# Nanobody design against the ribonuclease P protein component

The target was the ribonuclease P protein component from Bacteroidota.

Target sequence: MQKAERLSSKKEIALLFKAGQNFFIAPLQVIYLHNQNLSENLLQAAFTVSKRKMPLAVNRNRIKRLMREAYRLNNSELKALLLEKKIPLSVVFIYTGNNLTTFNEIENKFKLVLKRLHATFSSDK

Starting nanobody, with each chain numbered sequentially rather than by an antibody scheme: QVQLVESGGALVQPGGSLRLSCAASGFTIRGNLSRWYRQAPGKEREWVAGMAADGDFTSYEDSVKGRFTISRDDARNTVYLQMNSLKPEDTAVYYCNVWRGRDYWGQGTQVTVSS

This is the structural model for those sequences.
């Protein structure tokens, strides 16, 4: 995942909590914002795992790697849509599961989540 | 019917502490982005703090960071705002908020910081 596609600024993450919308497709919570402060990037993403539900760091890091890979492999239609419509989007993906999962399971959930984001921004308003 | 009810607002001296509660009914607060806002007289409502669905991922407005803590009790279906080191500029009506396809707001609770 390219550096420009990483959402890492505390200020930008605060803006997601301040003004973002959200939905939940278990085990993923998605918080997103059409972020006018992004100057050139059209999609920036962050990935986090609940410490309460997954207390061991090695397991959290494994889940984060699976999420980043699932996102990277499945985000092309959303990226193309956001580029076409000139919509700068910030997103945080939060894994809320208690257990490790397989790549296939997390990828299937990422396909659903990314399709829902695509549908959200496809309805031209 | 989705409902949010804030409580715990009071008059406190500068430097004091106060804990606000936001009791939710009609839905489970866990699984939702929970937020606190405040509105001082003659000013626009401003965001104070937010907490992701399972209580770990939080964010704060700069002026309250280090002094305020958002938390949740899932068994009581309640979100809290712990406010420490209170200043006169914290005087406001405090509202809790949840997004569930639209914004839901409570009625607010008054916090006054004054000698």
């Amino acid at each position: 995942m390219q550096k420009a596609e990483r959402l890492s600024s505390k200020k930008e993450i605060a803006l997601l909590f301040k003004a973002g919308q959200n939905f939940f497709i278990a085990p993923l919570q998605v918080i997103y914002l059409h972020n006018q402060n992004l100057s050139e990037n059209l999609l920036q993403a962050a990935f986090t795992v609940s410490k309460r539900k997954m207390p061991l760091a090695v397991n959290r890091n494994r889940i984060k790697r699976l999420m980043r890979e699932a996102y990277r492999l499945n985000n092309s239609e959303l990226k193309a849509l956001l580029l076409e419509k000139k919509i700068p989007l910030s997103v945080v993906f939060i894994y809320t599961g208690n257990n490790l999962t397989t790549f296939n399971e997390i990828e299937n959930k990422f396909k659903l989540v990314l399709k829902r984001l695509h549908a959200t921004f496809s309805s031209d308003k | 019917q989705v409902q949010l009810v804030e409580s715990g607002g009071a008059l406190v001296q500068p430097g004091g502490s106060l804990r606000l509660s936001c009791a939710a009914s009609g839905f489970t607060i866990r699984g939702n982005l929970s937020r606190w806002y405040r509105q001082a007289p003659g000013k626009e409502r401003e965001w104070v703090a937010g907490m992701a669905a399972d209580g770990d991922f939080t964010s704060y407005e700069d002026s309250v960071k280090g002094r305020f803590t958002i938390s949740r009790d899932d068994a009581r279906n309640t979100v809290y705002l712990q406010m420490n080191s209170l200043k006169p500029e914290d005087t406001a009506v405090y509202y809790c908020n949840v997004w569930r396809g639209r914004d839901y707001w409570g009625q607010g609770t008054q916090v006054t910081v004054s000698s």

Nothing was measured in the laboratory; all structures and effects on binding are a model's predictions.

## CDR1 and CDR2 around target Phe17

In round 1, L33I+D54S sent computed binding sharply down. In the starting binder, Leu33 of CDR1 rested against target Phe17 and Ile31, while Asp54 of CDR2 lay against target Ser50. The variant could not be placed reliably on the target. Isoleucine branches closer to the backbone than leucine and may have fitted this hydrophobic patch poorly, but neither change was tested alone. The starting design remained the incumbent.

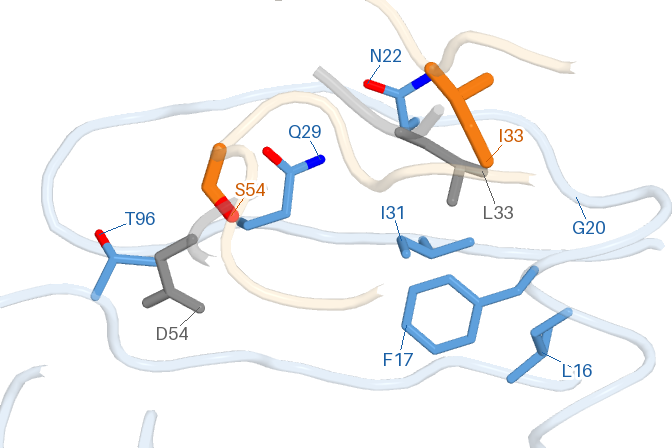
L33I+D54S with target Phe17, Asn22, Ile31 and Thr96, showing old side chains in gray, new ones in orange and target residues in blue. Only one of the repeated predictions is pictured each time, with dashes for its possible hydrogen bonds; the description keeps to bonds found in a majority of the models.

In round 2, A52I in CDR2 was predicted to stabilize the complex. Alanine had packed only against target Phe17, whereas isoleucine also reached Asn22, Gln29 and Ile31. The binder's backbone gained hydrogen bonds from Gly31 to target Asn22 and Gln29, and from Leu33 to Asn22. Some contacts lapsed, including the bond from the binder's Ala53 backbone to Gln29. The larger side chain probably filled spare room in this version of the interface, and the variant became the incumbent.

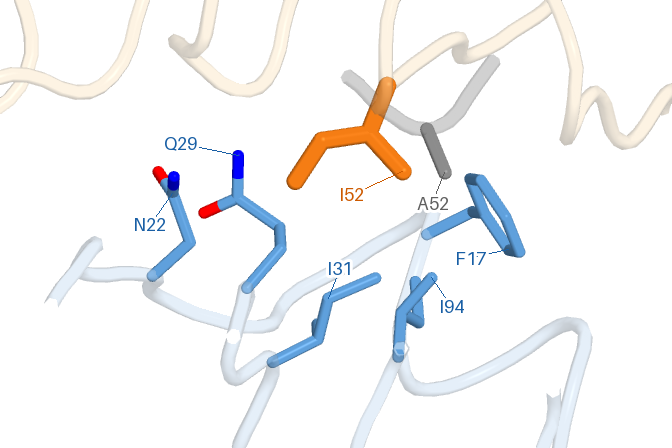
A52I beside target Phe17, Asn22, Gln29 and Ile31.

Round 3 tried L33S, which the calculation strongly disfavored. The incumbent's Leu33 packed against target Asn22 and bonded to it through the backbone; with serine, no dependable arrangement of the complex emerged. Serine can offer the same backbone bond, so the loss of leucine's nonpolar bulk was the likelier cause.

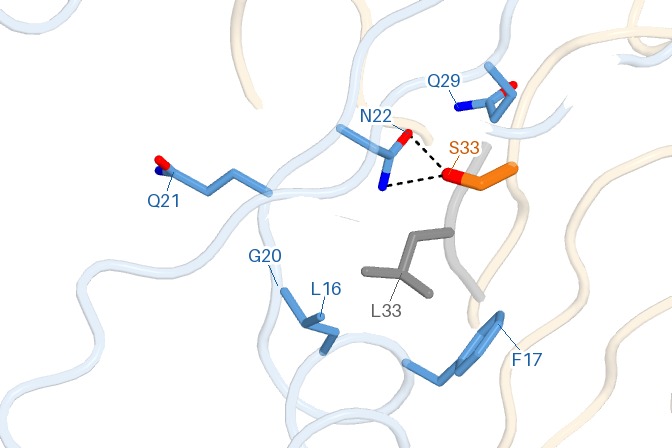
L33S with target Phe17, Gln21 and Asn22.

G50I, in round 4, was predicted to diminish binding greatly. The binder's Gly50, in CDR2, had only grazed target Phe17, and the variant had no convincing docked position. Lying between binder residues that already met Phe17, this site may have had no room for a branched side chain.

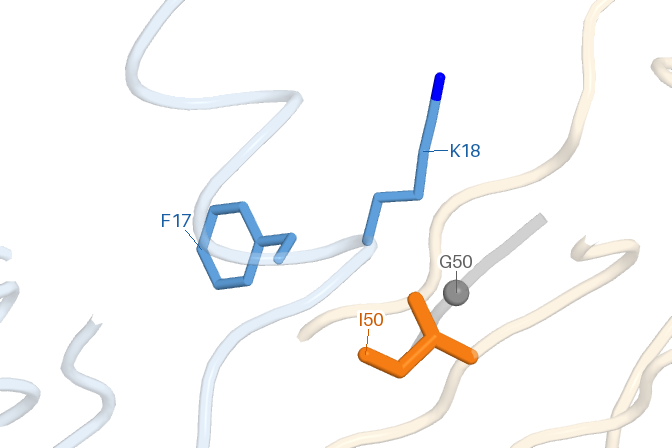
G50I near target Phe17 and Lys18.

With N32Q+I52G in round 5, computed binding went far down. In CDR1, Gln32 stayed as marginal to the interface as Asn32 had been. Gly52 gave up isoleucine's packing and only brushed target Phe17 and Gln29. The binder's Gly31 lost its backbone bonds and Asp54 its salt bridge to target Arg52, although Ala53 regained its bond to Gln29. A gap or a looser loop at position 52 was a plausible cause, but N32Q could have contributed.

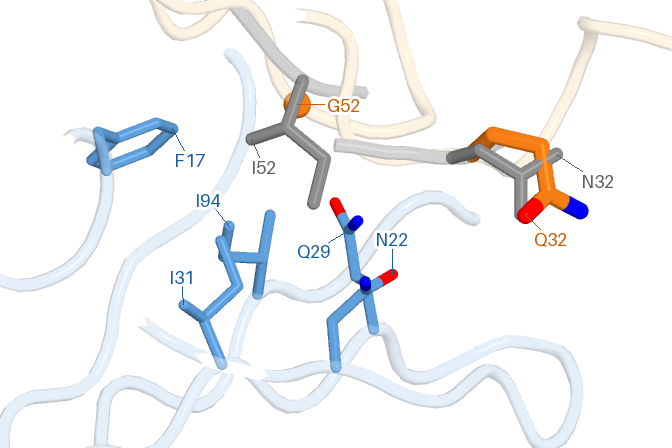
N32Q+I52G with target Phe17, Asn22, Gln29 and Ile31.

Round 6 brought S59G, which was predicted to destabilize the complex. Ser59, in the binder's CDR2, had leaned on target Phe17, and glycine hardly reached that ring. No other contacts shifted, suggesting that the cost lay in this small loss of packing or in added backbone flexibility.

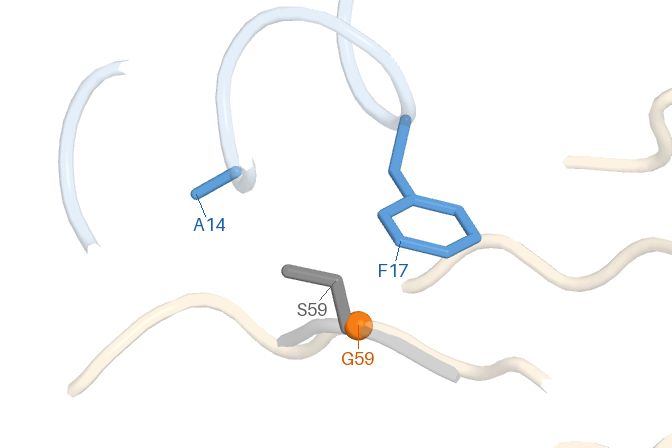
S59G beside target Ala14 and Phe17.

At the same position, S59W was disfavored by the calculation in round 7. Tryptophan kept the contact with target Phe17 and extended to Ile13 and Ala14, but the binder's Leu33 stopped packing against target Asn22. The big ring may have shifted how the binder sat. Together, the two substitutions suggested that position 59 suited a small side chain, and the A52I design stayed the incumbent.

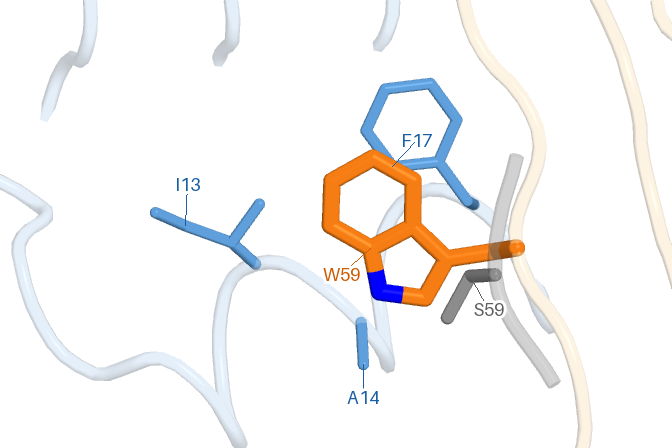
S59W with target Ile13, Ala14 and Phe17.

## The loops facing target Phe24, Gln29, Arg52 and Lys53

In round 8, D54L left computed binding about level. The binder's Asp54 had formed salt bridges with Arg52 and Lys53 in a basic loop of the target. Leucine only skimmed target Arg52 and Thr96, and the binder's Ile52 lost its packing against Phe17. The contacts did not explain why these losses cost so little, though exposed salt bridges often contribute only modestly because water competes for the charges. The change was not kept.

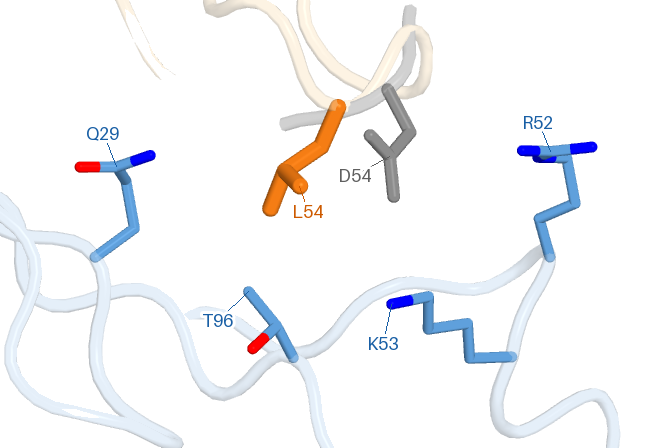
D54L near target Arg52, Lys53 and Thr96.

G31P, the CDR1 change of round 9, was predicted to boost binding. Glycine had bonded through its backbone to target Asn22 and Gln29; proline retained the Gln29 bond and laid its ring against target Phe24. The binder's Leu33 recovered its contact with target Ile31. Its Asp54 and Asp56 lost salt bridges to target Arg52, though Asp54 gained a backbone bond to that residue. Proline probably helped by covering an aromatic surface and stiffening the loop. The incumbent now carried G31P+A52I.

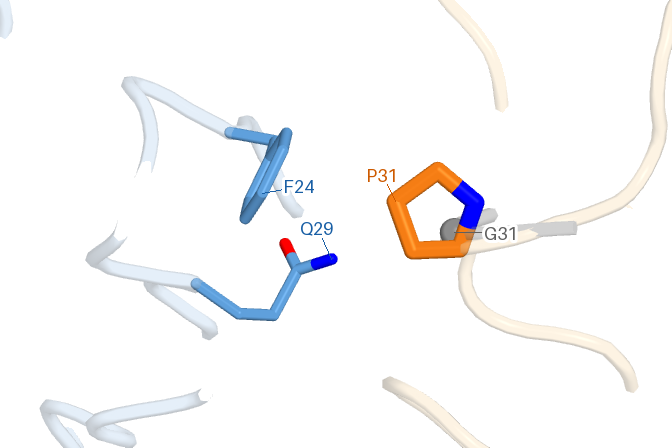
G31P beside target Phe24 and Gln29.

Round 10 introduced A53Y in CDR2, and computed binding went down. Alanine had made only glancing contact with target Gln29, Ile94 and Thr96. Tyrosine hydrogen-bonded to target Lys53 and packed against it and Thr96. Further hydrogen bonds appeared elsewhere, but the binder's Leu33 came away from target Ile31. The new polar contacts may not have repaid that lost hydrophobic packing.

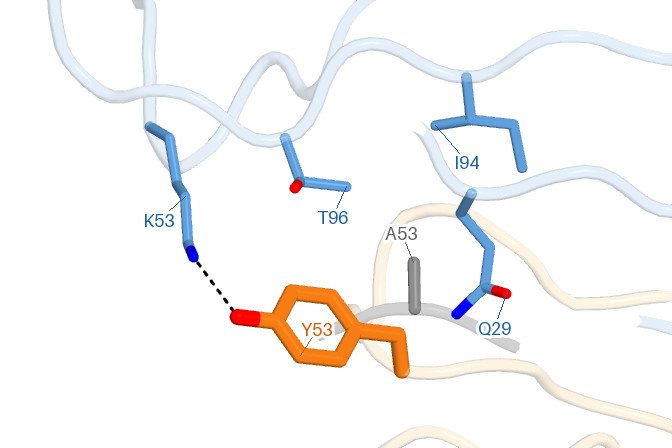
A53Y with target Gln29, Lys53, Ile94 and Thr96.

The pairing A53Y+D54S, in round 11, was predicted to destabilize the complex. This time the binder's Tyr53 lay against target Phe24 and Thr96. Ser54 lacked aspartate's salt bridge to target Lys53 and its backbone bond to Arg52, and the binder's Leu33 lost its packing against both Phe17 and Ile31. Both tyrosine variants thus disturbed Leu33, hinting that bulk at position 53 unsettled the neighboring patch. Neither was carried forward.

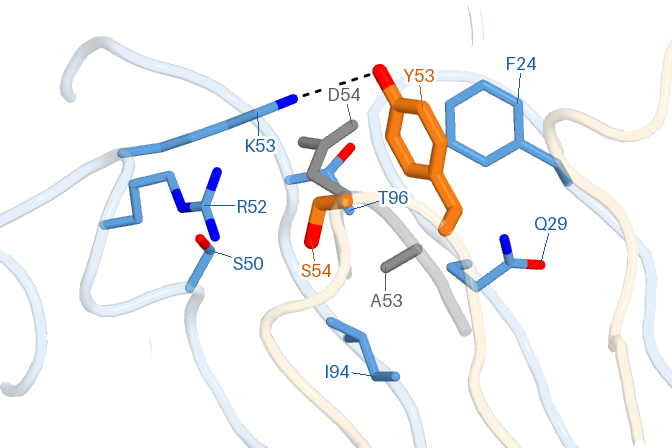
A53Y+D54S with target Phe24, Ser50, Arg52, Lys53 and Thr96.

## Binder Arg35 and the end of the target helix

In round 12, R35Q was strongly disfavored by the calculation. The binder's Arg35, in CDR1, had hydrogen-bonded to the backbone of target Phe17, Lys18 and Gly20, where a helix gives way to a loop. Such helix ends expose carbonyl oxygens that suit a positively charged donor. Glutamine, shorter and neutral, presumably could not span them, and the model found no trustworthy binding mode.

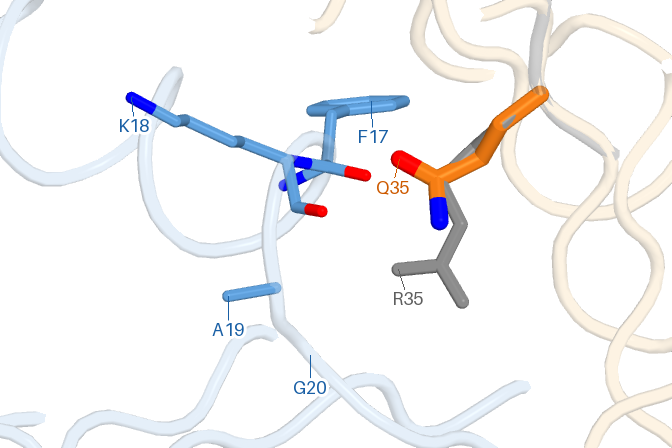
R35Q, overlaid on the incumbent's pose, with target Phe17, Lys18, Ala19 and Gly20.

Round 13 combined R35T+A53L and was predicted to diminish binding severely. The complex was too uncertain for new contacts to be read. Threonine was probably too short to replace arginine at the target helix, while leucine added bulk where the binder's Ala53 had sat lightly by target Gln29, Ile94 and Thr96. Losing arginine could have been enough, given round 12, but the effect of A53L was not isolated.

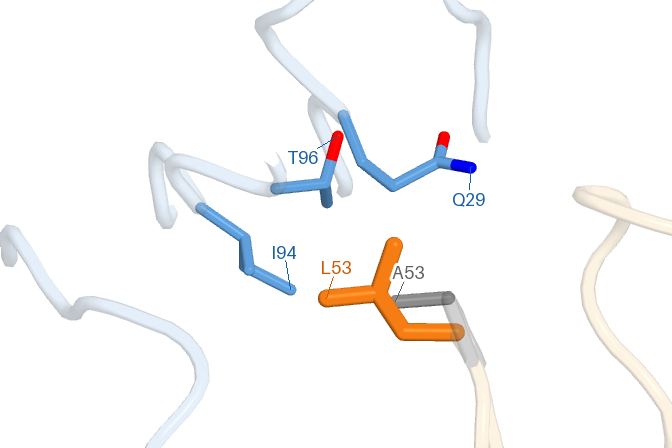
A53L, with the variant overlaid on the incumbent's pose, near target Gln29, Ile94 and Thr96.

With R35P in round 14, computed binding went steeply down. Again the binder found no reliable seat. Proline has no donor for the target backbone at Phe17, Lys18 and Gly20, and it may also have distorted the binder's own strand. Every replacement at position 35 pointed to a need for arginine's reach and hydrogen bonding. The incumbent was still G31P+A52I.

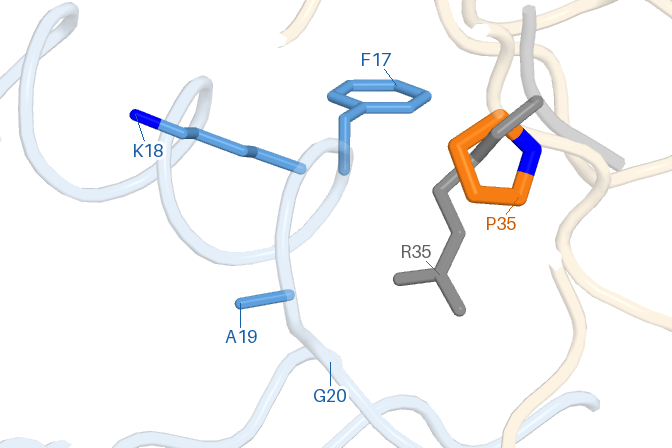
R35P beside target Phe17, Lys18, Ala19 and Gly20.

## CDR2 along target Thr48 and Ser50

Round 15 made I52A+F57I, which was predicted to stabilize the complex. Back at alanine, binder position 52 only brushed target Phe17, Gln29 and Ile94. The binder's Phe57 had packed against Phe17 and Ile94; Ile57 held both and added target Thr48 and Ser50. Nearby, binder Ala53 regained its backbone bond to Gln29, and Asp54 traded its backbone bond to target Arg52 for packing against Ser50 and Thr96.

The more compact residue at 57 may have let CDR2 settle closer, making bulk at 52 unnecessary, although the changes were not separated in this background. Both were kept, so the incumbent differed from the start by G31P+F57I.

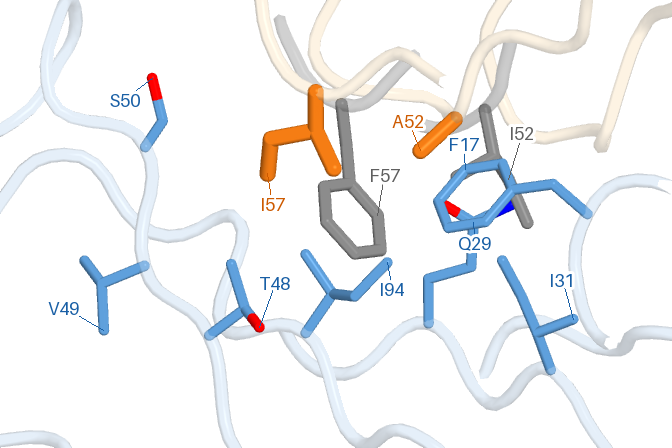
I52A+F57I with target Phe17, Gln29, Thr48, Ser50 and Ile94.

In round 16, R30N+D56F was heavily disfavored by the calculation. The binder's Arg30, in CDR1, had sat near the like charge of target Lys53, and Asn30 made no lasting contact. The binder's Asp56 had hydrogen-bonded to target Ser50 and the backbone of Lys51 and Arg52, whereas phenylalanine merely rested on Arg52. Despite some new contacts nearby, binder Asp54 lost its salt bridge to Lys53 and Ile57 its packing against Ile94. Removing the Asp56 bonds seemed the likelier cause, though R30N was not tested alone. The incumbent stood.

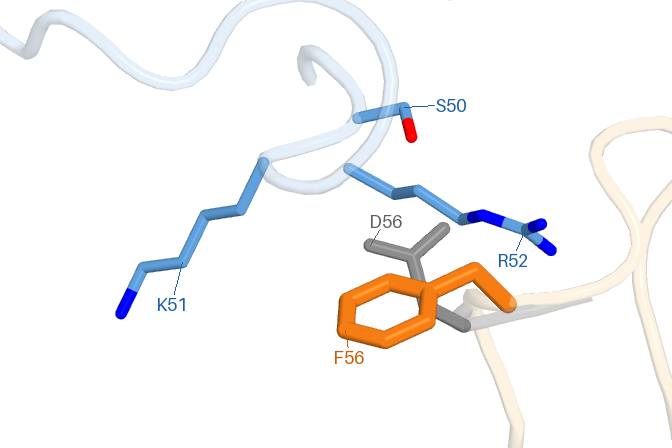
D56F beside target Ser50, Lys51 and Arg52.

## The whole interface

The best design was that of round 15, carrying G31P+F57I. Its computed binding was far above that of the start, and its interface was predicted with confidence.

Final sequence: QVQLVESGGALVQPGGSLRLSCAASGFTIRPNLSRWYRQAPGKEREWVAGMAADGDITSYEDSVKGRFTISRDDARNTVYLQMNSLKPEDTAVYYCNVWRGRDYWGQGTQVTVSS

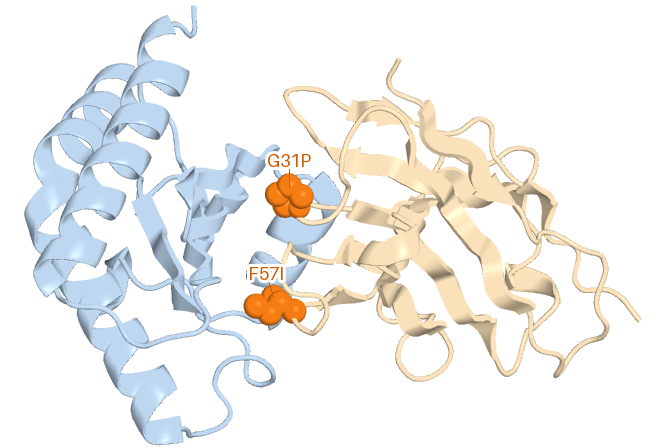
The final complex, with the target in pale blue, the binder in pale orange and the side chains changed by G31P+F57I as orange spheres.

The predictions favored a binder that surrounded target Phe17 with well-fitted side chains: nonpolar Leu33 and Ile57, a small Ser59, and the framework's Trp47. Ile57 was favored together with alanine at 52, whereas isoleucine at 52 helped while Phe57 was present. Proline at 31 extended the nonpolar contact to target Phe24.

They also favored polar anchors on the target's backbone: the long, positive Arg35 at the helix end and, less certainly, the hydrogen-bond acceptor Asp56 at the basic loop. The binder's Tyr37 bonded to the backbone of target Lys18, and its Trp99 in CDR3 covered target Gln21 and Asn22, but like Trp47 these were never varied. Binder position 54 tolerated leucine in place of its charge.

The calculations argued against replacing the binder's Arg35, shrinking Leu33, adding bulk at 50, 53 or 59, or putting glycine at 59. From paired changes only, they also cautioned against isoleucine at 33, glycine at 52 and an aromatic ring at 56. Extra contacts from large aromatic residues did not raise predicted binding when Leu33 lost packing in exchange.